# Antibody Fv variants against a bacterial DUF4926 domain-containing protein

The target is a bacterial DUF4926 domain-containing protein.

Target sequence: MKPKPINLLDVVALTVDIPEYNLWQGQVGTVVEVLAKGAAFEVEFTDSRTGQTYESVGLRPEQLMVLHFEPLSPDAKAVMLPSLL

Starting Fv: VH: EVQLVESGGGLVKPGGSLRLSCAASGFTVRKSYMHWVRQTPEKRLEWVATISNIEGDTYFPDSVKGRFTISRDNAKNSLYLQMNSLRAEDTAVYYCARGLSIFGDPNPLGLFVWGQGTTVTVSS VL: DIVMTQTPLSLSVTPGQPASISCKSSQRIVDDNGNEALNWYLQKPGQSPQLLIYYADNRRSGVPDRFSGSGSGTDFTLKISRVEAEDVGVYYCMQLIDGRATFGGGTKVEIK

Backbone model:
């Protein structure tokens, strides 16, 4: 089974700690750039209390897990997840 | 959202000094390559300063080396350009820009975020 | 110093027709990872420059696929397959290696 590709505007969680950026496993962000043809992704991390972005960093796919908040429908169409903005 | 806002531009006489500021939001300035780029009245773009992520190594072209310094204030998440011994040819719109890089690779890919620019005029 | 030479200085293009811009560097602009360290920027009237392409041929997210970059070593090209009114502005190439940058002289693209 192939891993699902990471796409622009996907919601992702860190699978590792990145102490240099004060970012820790499980922190959630949004993909805002697909870099180097999918070799990396710029991820914005947002404070849930204020809605403000507190960090933005380019991360590799092995450091990320795509999160799915809603059940997938067998008949789901291209608009299953509307724009997060 | 990542944003950059420049300020501090103005009119200054040759030989004078001016300090430009760049307020950053949505990312940590110390953890990014940060740049100053100016646009002359002839619409040429010229890079004038870089400060590297983390270690803060600085780089300048010969045209401004020794006259300009670049610095950051981590508490204010801000970038500065101190310009001394200004000359008429320093007249330009000055942009603050963020270089994006991939974690673990210090080389920036390009200047992904630009401010709106602040105008510096050096004239008698 | 790495010099970036951009041609032509200006283009006047009929809407829907292709455009091609050349950028030549005075030396190879390949970084330690083997990537071509060449960017293309567009400055639309009244706006700050915006990055279109990095690593010579990588489009920034949101840049239309009618923009394409190519080249290696010292010779680079930006192509617009079908020019639209919103593509008007000045295009700049730039090399970026080890924190140092050099821009080309710019190419003004207009609709005729």
């Amino acid at each position: 089974m192939k891993p699902k590709p990471i796409n622009l505007l996907d919601v992702v969680a860190l699978t590792v700690d990145i102490p240099e950026y004060n970012l820790w496993q499980g922190q959630v962000g949004t993909v805002v750039e697909v870099l180097a043809k999918g070799a990396a992704f710029e991820v914005e991390f947002t404070d849930s209390r204020t809605g403000q972005t507190y960090e933005s960093v380019g991360l590799r796919p092995e450091q990320l897990m795509v999160l799915h908040f809603e059940p997938l429908s067998p008949d789901a169409k291209a608009v299953m997840l509307p724009s997060l903005l | 959202e990542v944003q950059l806002v420049e300020s501090g531009g103005g009119l200054v006489k040759p030989g004078g000094s001016l300090r430009l500021s760049c307020a950053a939001s949505g990312f940590t300035v110390r953890k990014s390559y940060m740049h100053w780029v100016r646009q002359t009245p002839e619409k040429r773009l010229e890079w004038v300063a870089t400060i590297s992520n983390i270690e803060g190594d600085t780089y300048f072209p010969d045209s401004v080396k020794g006259r300009f310094t670049i610095s950051r204030d981590n508490a204010k998440n801000s970038l500065y350009l101190q310009m001394n011994s200004l000359r008429a040819e320093d007249t330009a719109v000055y942009y603050c820009a963020r270089g994006l890089s991939i974690f673990g690779d210090p080389n920036p890919l390009g200047l992904f975020v630009w401010g709106q620019g602040t105008t510096v005029t050096v004239s008698s | 110093d790495i010099v970036m030479t951009q041609t032509p200085l200006s283009l006047s293009v009929t809407p829907g027709q292709p455009a091609s811009i050349s950028c030549k560097s005075s030396q190879r602009i390949v970084d330690d990872n083997g990537n071509e360290a060449l960017n293309w920027y567009l400055q639309k009237p009244g706006q700050s420059p915006q990055l279109l392409i990095y690593y010579a041929d990588n489009r920034r997210s949101g840049v239309p696929d009618r923009f394409s970059g190519s080249g290696s070593g010292t010779d680079f090209t930006l192509k617009i397959s079908r020019v639209e009114a919103e593509d008007v502005g000045v295009y700049y190439c730039m090399q970026l290696i080890d924190g140092r940058a050099t821009f080309g002289g710019g190419t003004k693209v207009e609709i005729k």

All structures and binding outcomes here come from computed models of the complex, not from measurements.

## Design 1: H:R98T and H:I102N

The prefixes H: and L: mark the binder's heavy and light chains, each numbered sequentially; unprefixed residues are the target's. Each design modifies the incumbent, the best sequence so far. At the start, H:Arg98 forms a salt bridge with Glu42 and a hydrogen bond to the Ser56 backbone, while H:Ile102 rests against Ala40 and Arg60.

Together, the mutations badly hurt predicted binding and are dropped. The model cannot place this variant reliably, so there are no new contacts to interpret. Losing the charge pair, the nonpolar packing or both could be responsible.

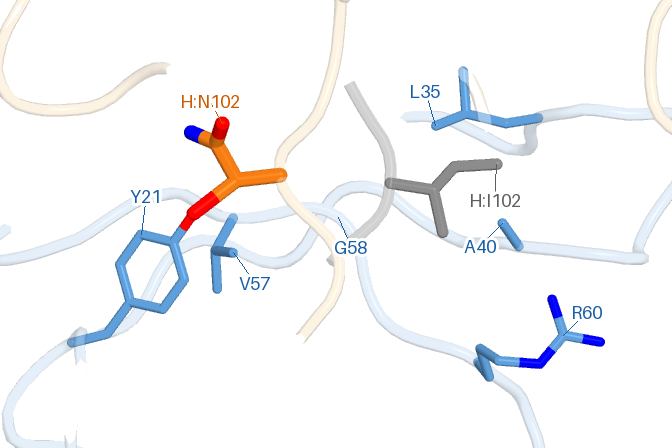
H:I102N is shown with the old side chain gray, the new one orange, and target residues including Ala40, Gly58 and Arg60 blue. Here and below, any dashes link polar atoms that lie close in one sampled model; only those that persist from model to model count as bonds in the text.

## Design 2: H:N53D and H:L100A

H:Asn53 has no consistent target contact, while H:Leu100 lies against Glu42.

Against the incumbent, this pair likely loses on binding by a wide margin. Again, no trustworthy bound arrangement emerges. Shortening the leucine may undermine CDR-H3, or an extra negative charge may suit this glutamate-rich site poorly, but the two effects cannot be separated.

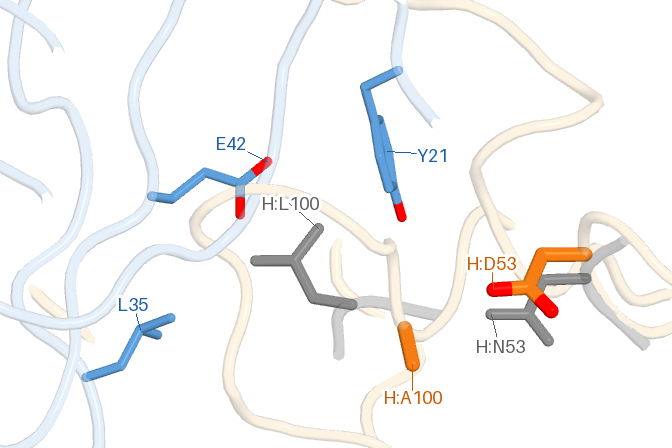
H:L100A and H:N53D are overlaid on the incumbent's pose, with target Tyr21, Leu35 and Glu42.

## Design 3: H:F112H

The ring of H:Phe112 sits against Glu33 and Leu35.

The mutation is likely neutral for binding, so the incumbent stays. H:His112 hydrogen-bonds to Glu33, but H:Leu100 loses contact with Glu42, H:Leu109 leaves Leu35, and L:Ser61 gives up a hydrogen bond to Glu33. The gain and losses may roughly cancel.

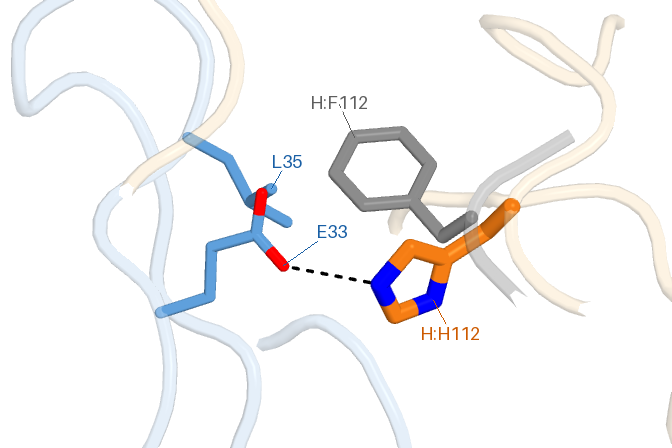
H:F112H is shown beside target Glu33 and Leu35.

## Design 4: H:I102R

This replaces the CDR-H3 isoleucine that touches Ala40 and Arg60.

The variant is predicted to be a poorer binder and is not kept. H:Arg102 retains only the Ala40 contact, and hydrogen bonds from H:Lys31 to Tyr21 and from L:Ser61 to Glu33 disappear. Putting a positive charge beside Arg60 is a plausible cause.

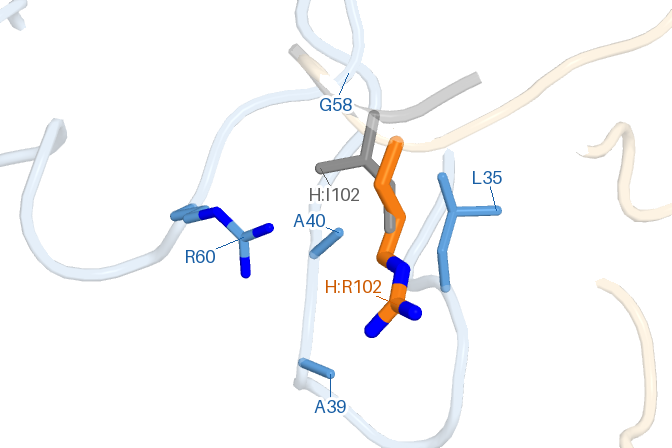
H:I102R appears with target Leu35, Ala39, Ala40, Gly58 and Arg60.

## Design 5: H:I54G and H:F103L

H:Ile54 makes no lasting target contact. H:Phe103 nestles against Ile18, Glu20 and Tyr21, and its backbone hydrogen-bonds to Gly58 and Arg60.

We'd expect stronger binding from this variant, which becomes the incumbent. H:Leu103 keeps both backbone bonds and touches Ile18, Tyr21 and Leu59, although H:Lys31 loses its backbone bond to Tyr21. Trading a charged neighbor, Glu20, for Leu59 suggests a better hydrophobic fit, but H:I54G may also contribute.

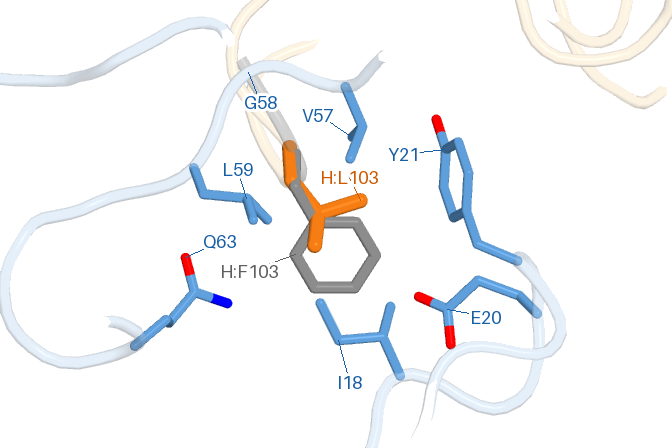
H:F103L is shown among target residues including Ile18, Glu20, Tyr21 and Leu59.

## Design 6: H:G99A

H:Gly99 follows H:Arg98 at the base of CDR-H3 and has no regular partner on the target.

Alanine greatly helps predicted binding and is carried forward. It has no regular partner either, so contacts do not explain the gain. Because alanine allows fewer backbone conformations than glycine, it may help hold the loop in its binding shape.

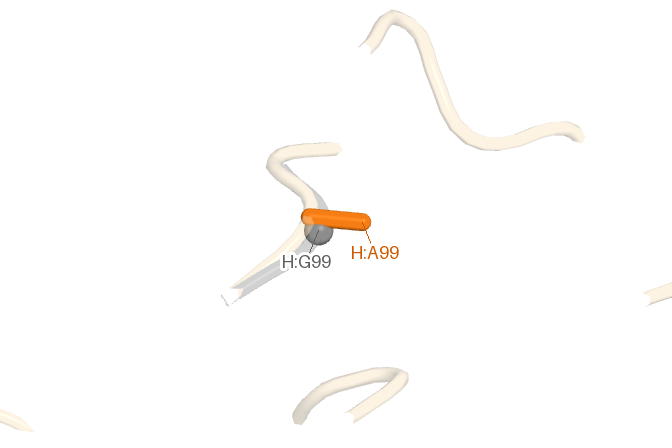
H:G99A is shown with no target residue close enough to draw.

## Design 7: H:G26Y and H:T28Y

In CDR-H1, H:Gly26 makes backbone-to-backbone hydrogen bonds with Glu55 and Ser56. H:Thr28 bonds to Glu55 through both backbone and side chain.

The double mutant likely loses to the incumbent on binding. H:Tyr26 leans on Gln52 and Thr53, and H:Tyr28 on Glu55, but the old hydrogen bonds are gone, as is the one from H:Glu1 to Thr53. Bulky rings probably prevent close backbone pairing, and a new salt bridge from H:Lys31 to Glu55 seems too little compensation.

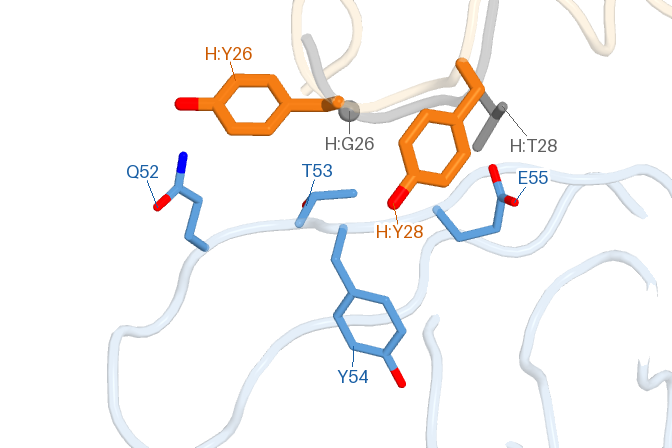
H:G26Y and H:T28Y appear with target Gln52, Thr53, Tyr54 and Glu55.

## Design 8: H:R30G

H:Arg30 is also in CDR-H1 but does not consistently touch the target.

The mutation is predicted to leave binding about unchanged, and it is not adopted here. H:Gly30 makes no stable contact either, suggesting that this side chain is dispensable.

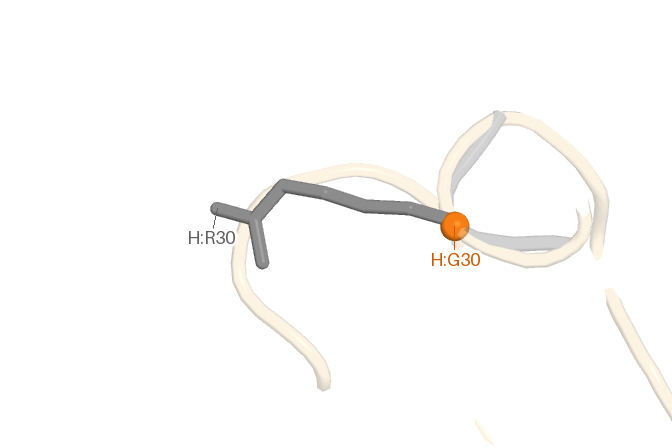
H:R30G is shown without target residues, as none lies nearby.

## Design 9: H:L109M

H:Leu109, in CDR-H3, makes a hydrophobic contact with Leu35.

We'd expect binding on par with the incumbent's, so leucine stays. H:Met109 also touches Leu35, and L:Tyr54 gains a hydrogen bond to the Val34 backbone. A nonpolar side chain of similar size apparently does the same job.

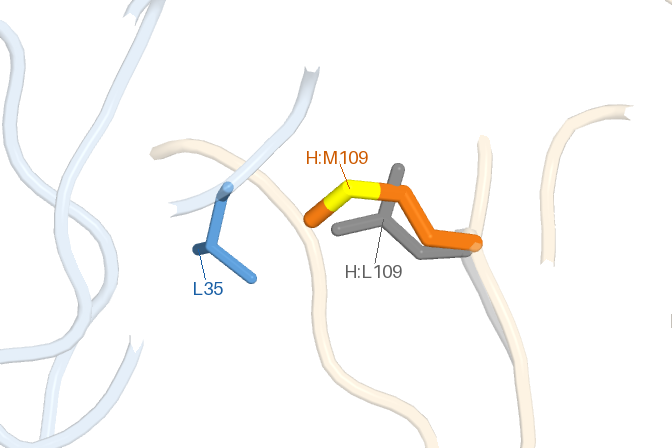
H:L109M is shown next to target Leu35.

## Design 10: H:R30G and L:D98N

Neither H:Arg30 nor L:Asp98, in CDR-L3, has a persistent target contact.

The pair neither helps nor hurts predicted binding, and the incumbent stands. Both replacements also stay off the target, consistent with these two charges mattering little to the interface.

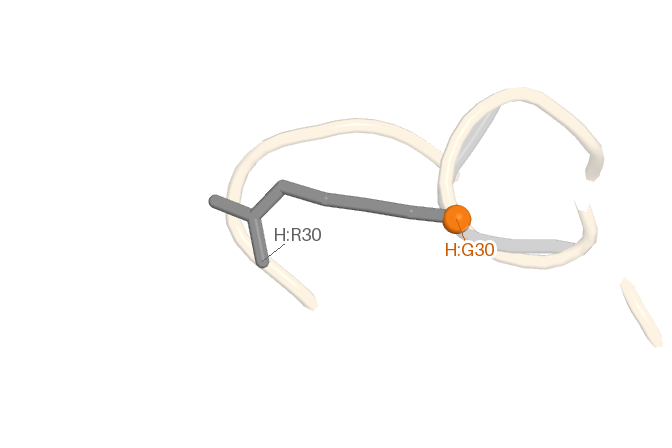
H:R30G appears with no target residue within drawing range.

## Design 11: H:I102W, H:L103N and H:F112H

All three positions provide CDR-H3 packing: H:Ile102 against Ala40 and Arg60, H:Leu103 against Ile18, Tyr21 and Leu59, and H:Phe112 against Glu33 and Leu35.

This combination likely loses on binding and is set aside. H:Trp102 spreads further, onto Leu35, Ala36, Ala39 and Gly58, while H:His112 only grazes its neighbors. H:Asn103 keeps the backbone bonds but exchanges hydrophobic packing for hydrogen bonds to Glu20 and Gln63. That exchange is a reasonable suspect, since polar groups must shed water to pair up, though it is not tested alone.

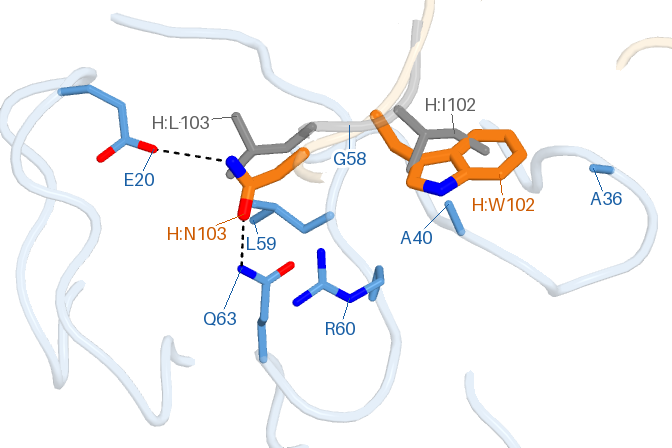
H:L103N and H:I102W are shown with target residues including Glu20, Ala40, Arg60 and Gln63.

## Design 12: H:G26N and H:S101E

H:Gly26 pairs with the backbone of Glu55 and Ser56, whereas H:Ser101 only brushes Glu42 and Gly58.

These mutations are likely detrimental to binding. H:Asn26 touches Thr53 but loses the backbone pairing, and H:Glu101 remains a marginal contact. Either the missing bonds or an acid placed near Glu42 could account for the result.

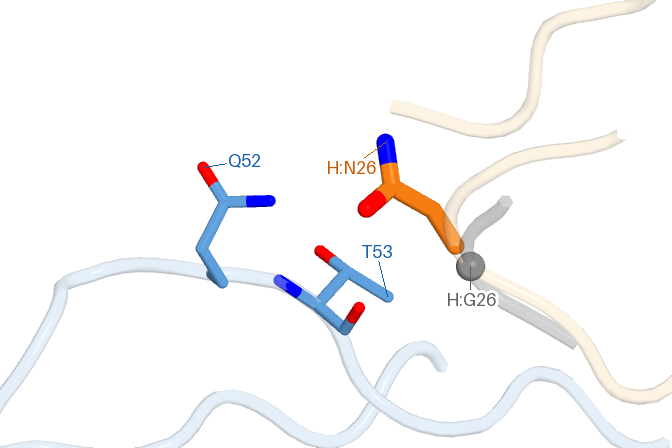
H:G26N is shown beside target Gln52 and Thr53.

## Design 13: H:R30G, H:N53P and L:D31N

H:Arg30, H:Asn53 and L:Asp31 lie in CDR-H1, CDR-H2 and CDR-L1, and none steadily engages the target.

The trio is predicted to make a better binder and becomes the incumbent. The new residues do not engage it either, so contacts offer no explanation. H:R30G was neutral alone, which points toward the other two or the combination. Proline might, for example, stiffen CDR-H2.

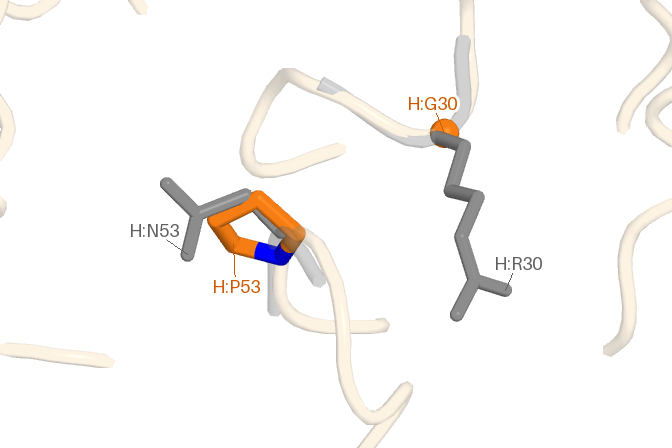
H:R30G and H:N53P are shown, with the target too distant to draw.

## Design 14: H:T28H, H:D105T and H:F112M

H:Thr28 holds Glu55 by backbone and side chain, H:Asp105 skims Arg60, and H:Phe112 covers Glu33 and Leu35.

We'd expect weaker binding than the incumbent's. H:His28 still bonds to Glu55, but not through its backbone. H:Thr105 stays peripheral, and H:Met112 hardly reaches Glu33 and Leu35. The losses at H:28 and H:112 may outweigh a backbone bond gained from L:Ser61 to Glu33.

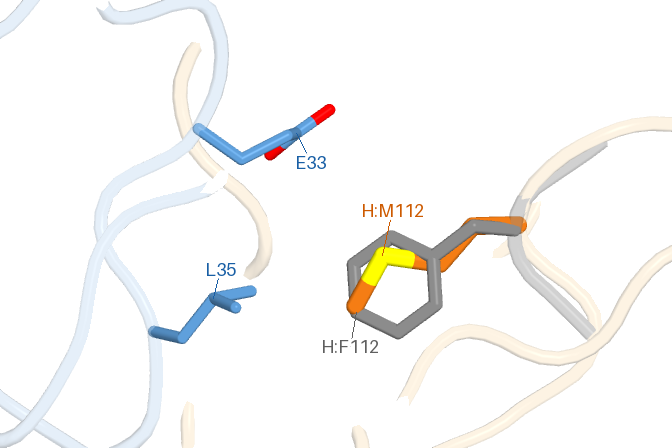
H:F112M appears with target Glu33 and Leu35.

## Design 15: H:K31R, H:G104W and H:L109S

H:Lys31 bonds to the Glu20 backbone and lies against Tyr21. H:Gly104 lightly touches Arg60, and H:Leu109 meets Leu35.

Predicted binding suffers severely. H:Arg31 preserves the lysine's contacts, but H:Ser109 lets go of Leu35, and H:Trp104 lands on Ala36, Ala39 and Ala40. Meanwhile H:Ile102 loses Arg60, and H:Leu103 loses both Ile18 and its backbone bond to Gly58. The tryptophan may be displacing the loop tip, with the serine possibly adding to the cost.

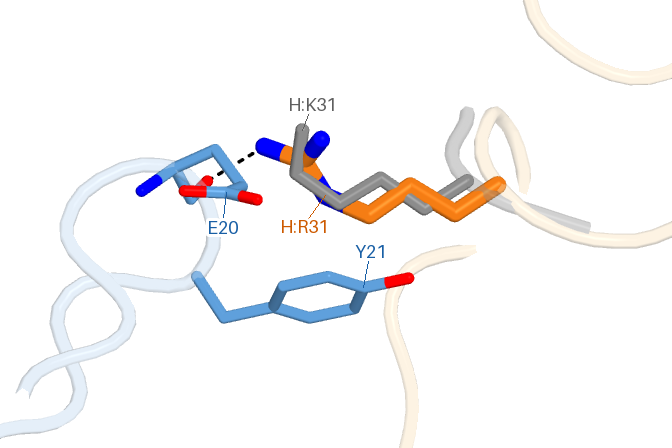
H:K31R is shown with target Glu20 and Tyr21.

## Design 16: H:R98Y

H:Arg98 supplies the salt bridge to Glu42 and a hydrogen bond to the Ser56 backbone.

Tyrosine likely loses to the incumbent on binding. It makes only glancing contact with either partner, and gains elsewhere at Leu35 and Glu33 do not make up for that. As a single mutation, this is good evidence that arginine's charge and reach matter here.

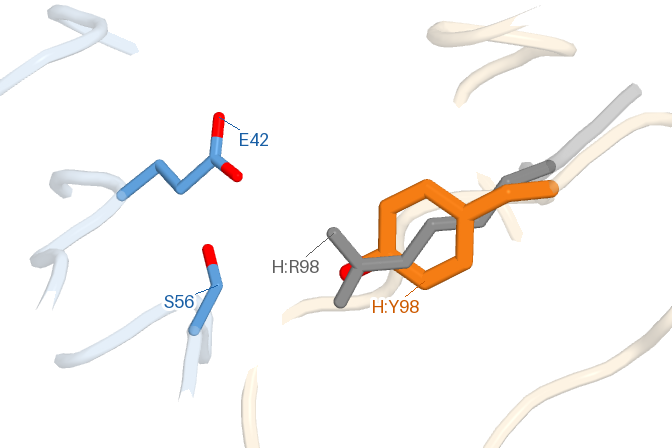
H:R98Y is shown near target Glu42 and Ser56.

## Design 17: H:K31N, H:L103S and L:D57Q

H:Lys31 contacts Glu20 and Tyr21, H:Leu103 sits among Ile18, Tyr21 and Leu59, and L:Asp57 forms a salt bridge with Lys37.

The set is likely detrimental to binding. H:Asn31 keeps Tyr21 and bonds to Glu55 instead of Glu20. H:Ser103 adds hydrogen bonds to Arg60 and Gln63 but no longer reaches Ile18 or Tyr21. L:Gln57 forfeits the salt bridge, and L:Asn58 loses its bond to the Lys37 backbone. The new hydrogen bonds probably cannot replace the lost packing and charge pairing.

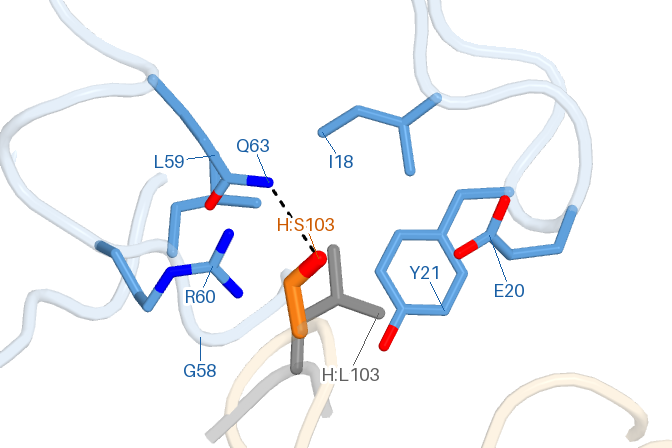
H:L103S appears among target residues including Ile18, Tyr21, Leu59 and Gln63.

## Design 18: H:G26A, H:K31L and L:N58D

H:Gly26 pairs with Glu55 and Ser56, H:Lys31 contacts Glu20 and Tyr21, and L:Asn58 rests on Lys37 while bonding to its backbone.

Binding is predicted to be about unchanged, so the incumbent stays. H:Ala26 keeps the Glu55 backbone bond and touches Thr53, although H:Glu1 loses its bond there. H:Leu31 lies against Tyr21 and bonds to it through the backbone, while L:Asp58 forms a salt bridge with Lys37. Each position retains a partner, which may explain the tie.

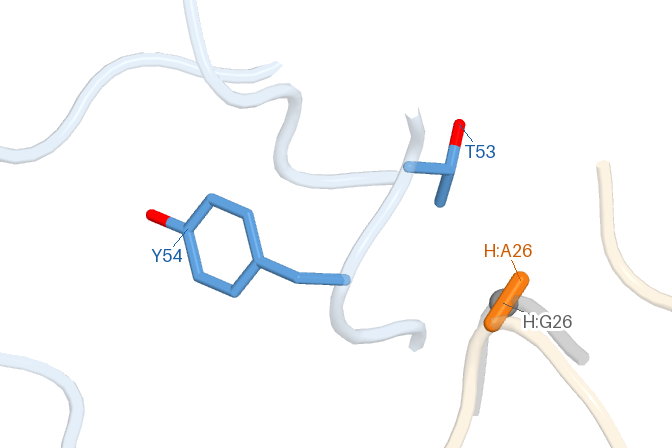
H:G26A is shown beside target Thr53 and Tyr54.

## What this target wants from a binder

Design 13 is the best overall, with far better predicted binding than the start. It carries H:R30G, H:N53P, H:I54G, H:G99A, H:F103L and L:D31N.

Its sequence: VH: EVQLVESGGGLVKPGGSLRLSCAASGFTVGKSYMHWVRQTPEKRLEWVATISPGEGDTYFPDSVKGRFTISRDNAKNSLYLQMNSLRAEDTAVYYCARALSILGDPNPLGLFVWGQGTTVTVSS VL: DIVMTQTPLSLSVTPGQPASISCKSSQRIVNDNGNEALNWYLQKPGQSPQLLIYYADNRRSGVPDRFSGSGSGTDFTLKISRVEAEDVGVYYCMQLIDGRATFGGGTKVEIK

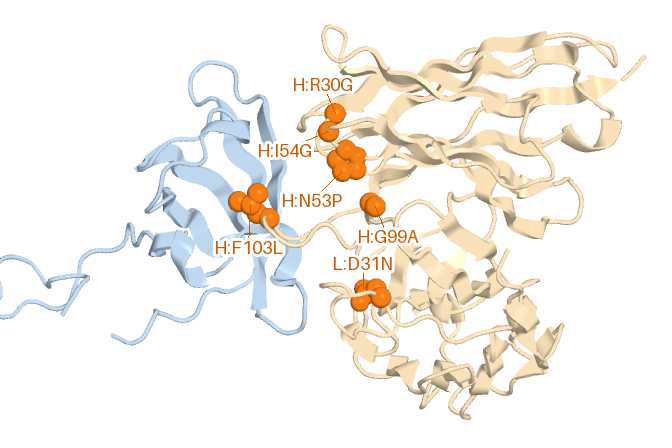
The whole complex is shown with the target pale blue, the binder pale orange, and side chains that differ from the start as orange spheres.

The predictions favor an interface centered on CDR-H3. That means arginine at H:98 for Glu42, isoleucine at H:102 for Ala40 and Arg60, and a hydrophobic residue such as leucine at H:103 for Ile18, Tyr21 and Leu59, with its backbone paired to Gly58. Near Leu35, leucine or methionine suits H:109, and phenylalanine suits H:112, where histidine alone is tolerated.

On the flanks, they favor glycine or alanine at H:26 and threonine at H:28 for bonding to Glu55, plus an H:31 side chain that can lie against Tyr21. The light chain supplies complementary charges, L:Asp57 for Lys37 and L:Arg60 for Glu33, with further contacts from L:Tyr54 and L:Ser61, although those last three positions are never varied. Residues off the target count too: alanine at H:99 gives the largest predicted gain without a stable contact of its own.

The predictions argue against replacing H:Arg98 or placing arginine at H:102. Less certainly, because these mutations come in combinations, they disfavor small polar residues at H:103 or H:109, bulky ones at H:26, H:28 or H:104, and removing the charge at L:57.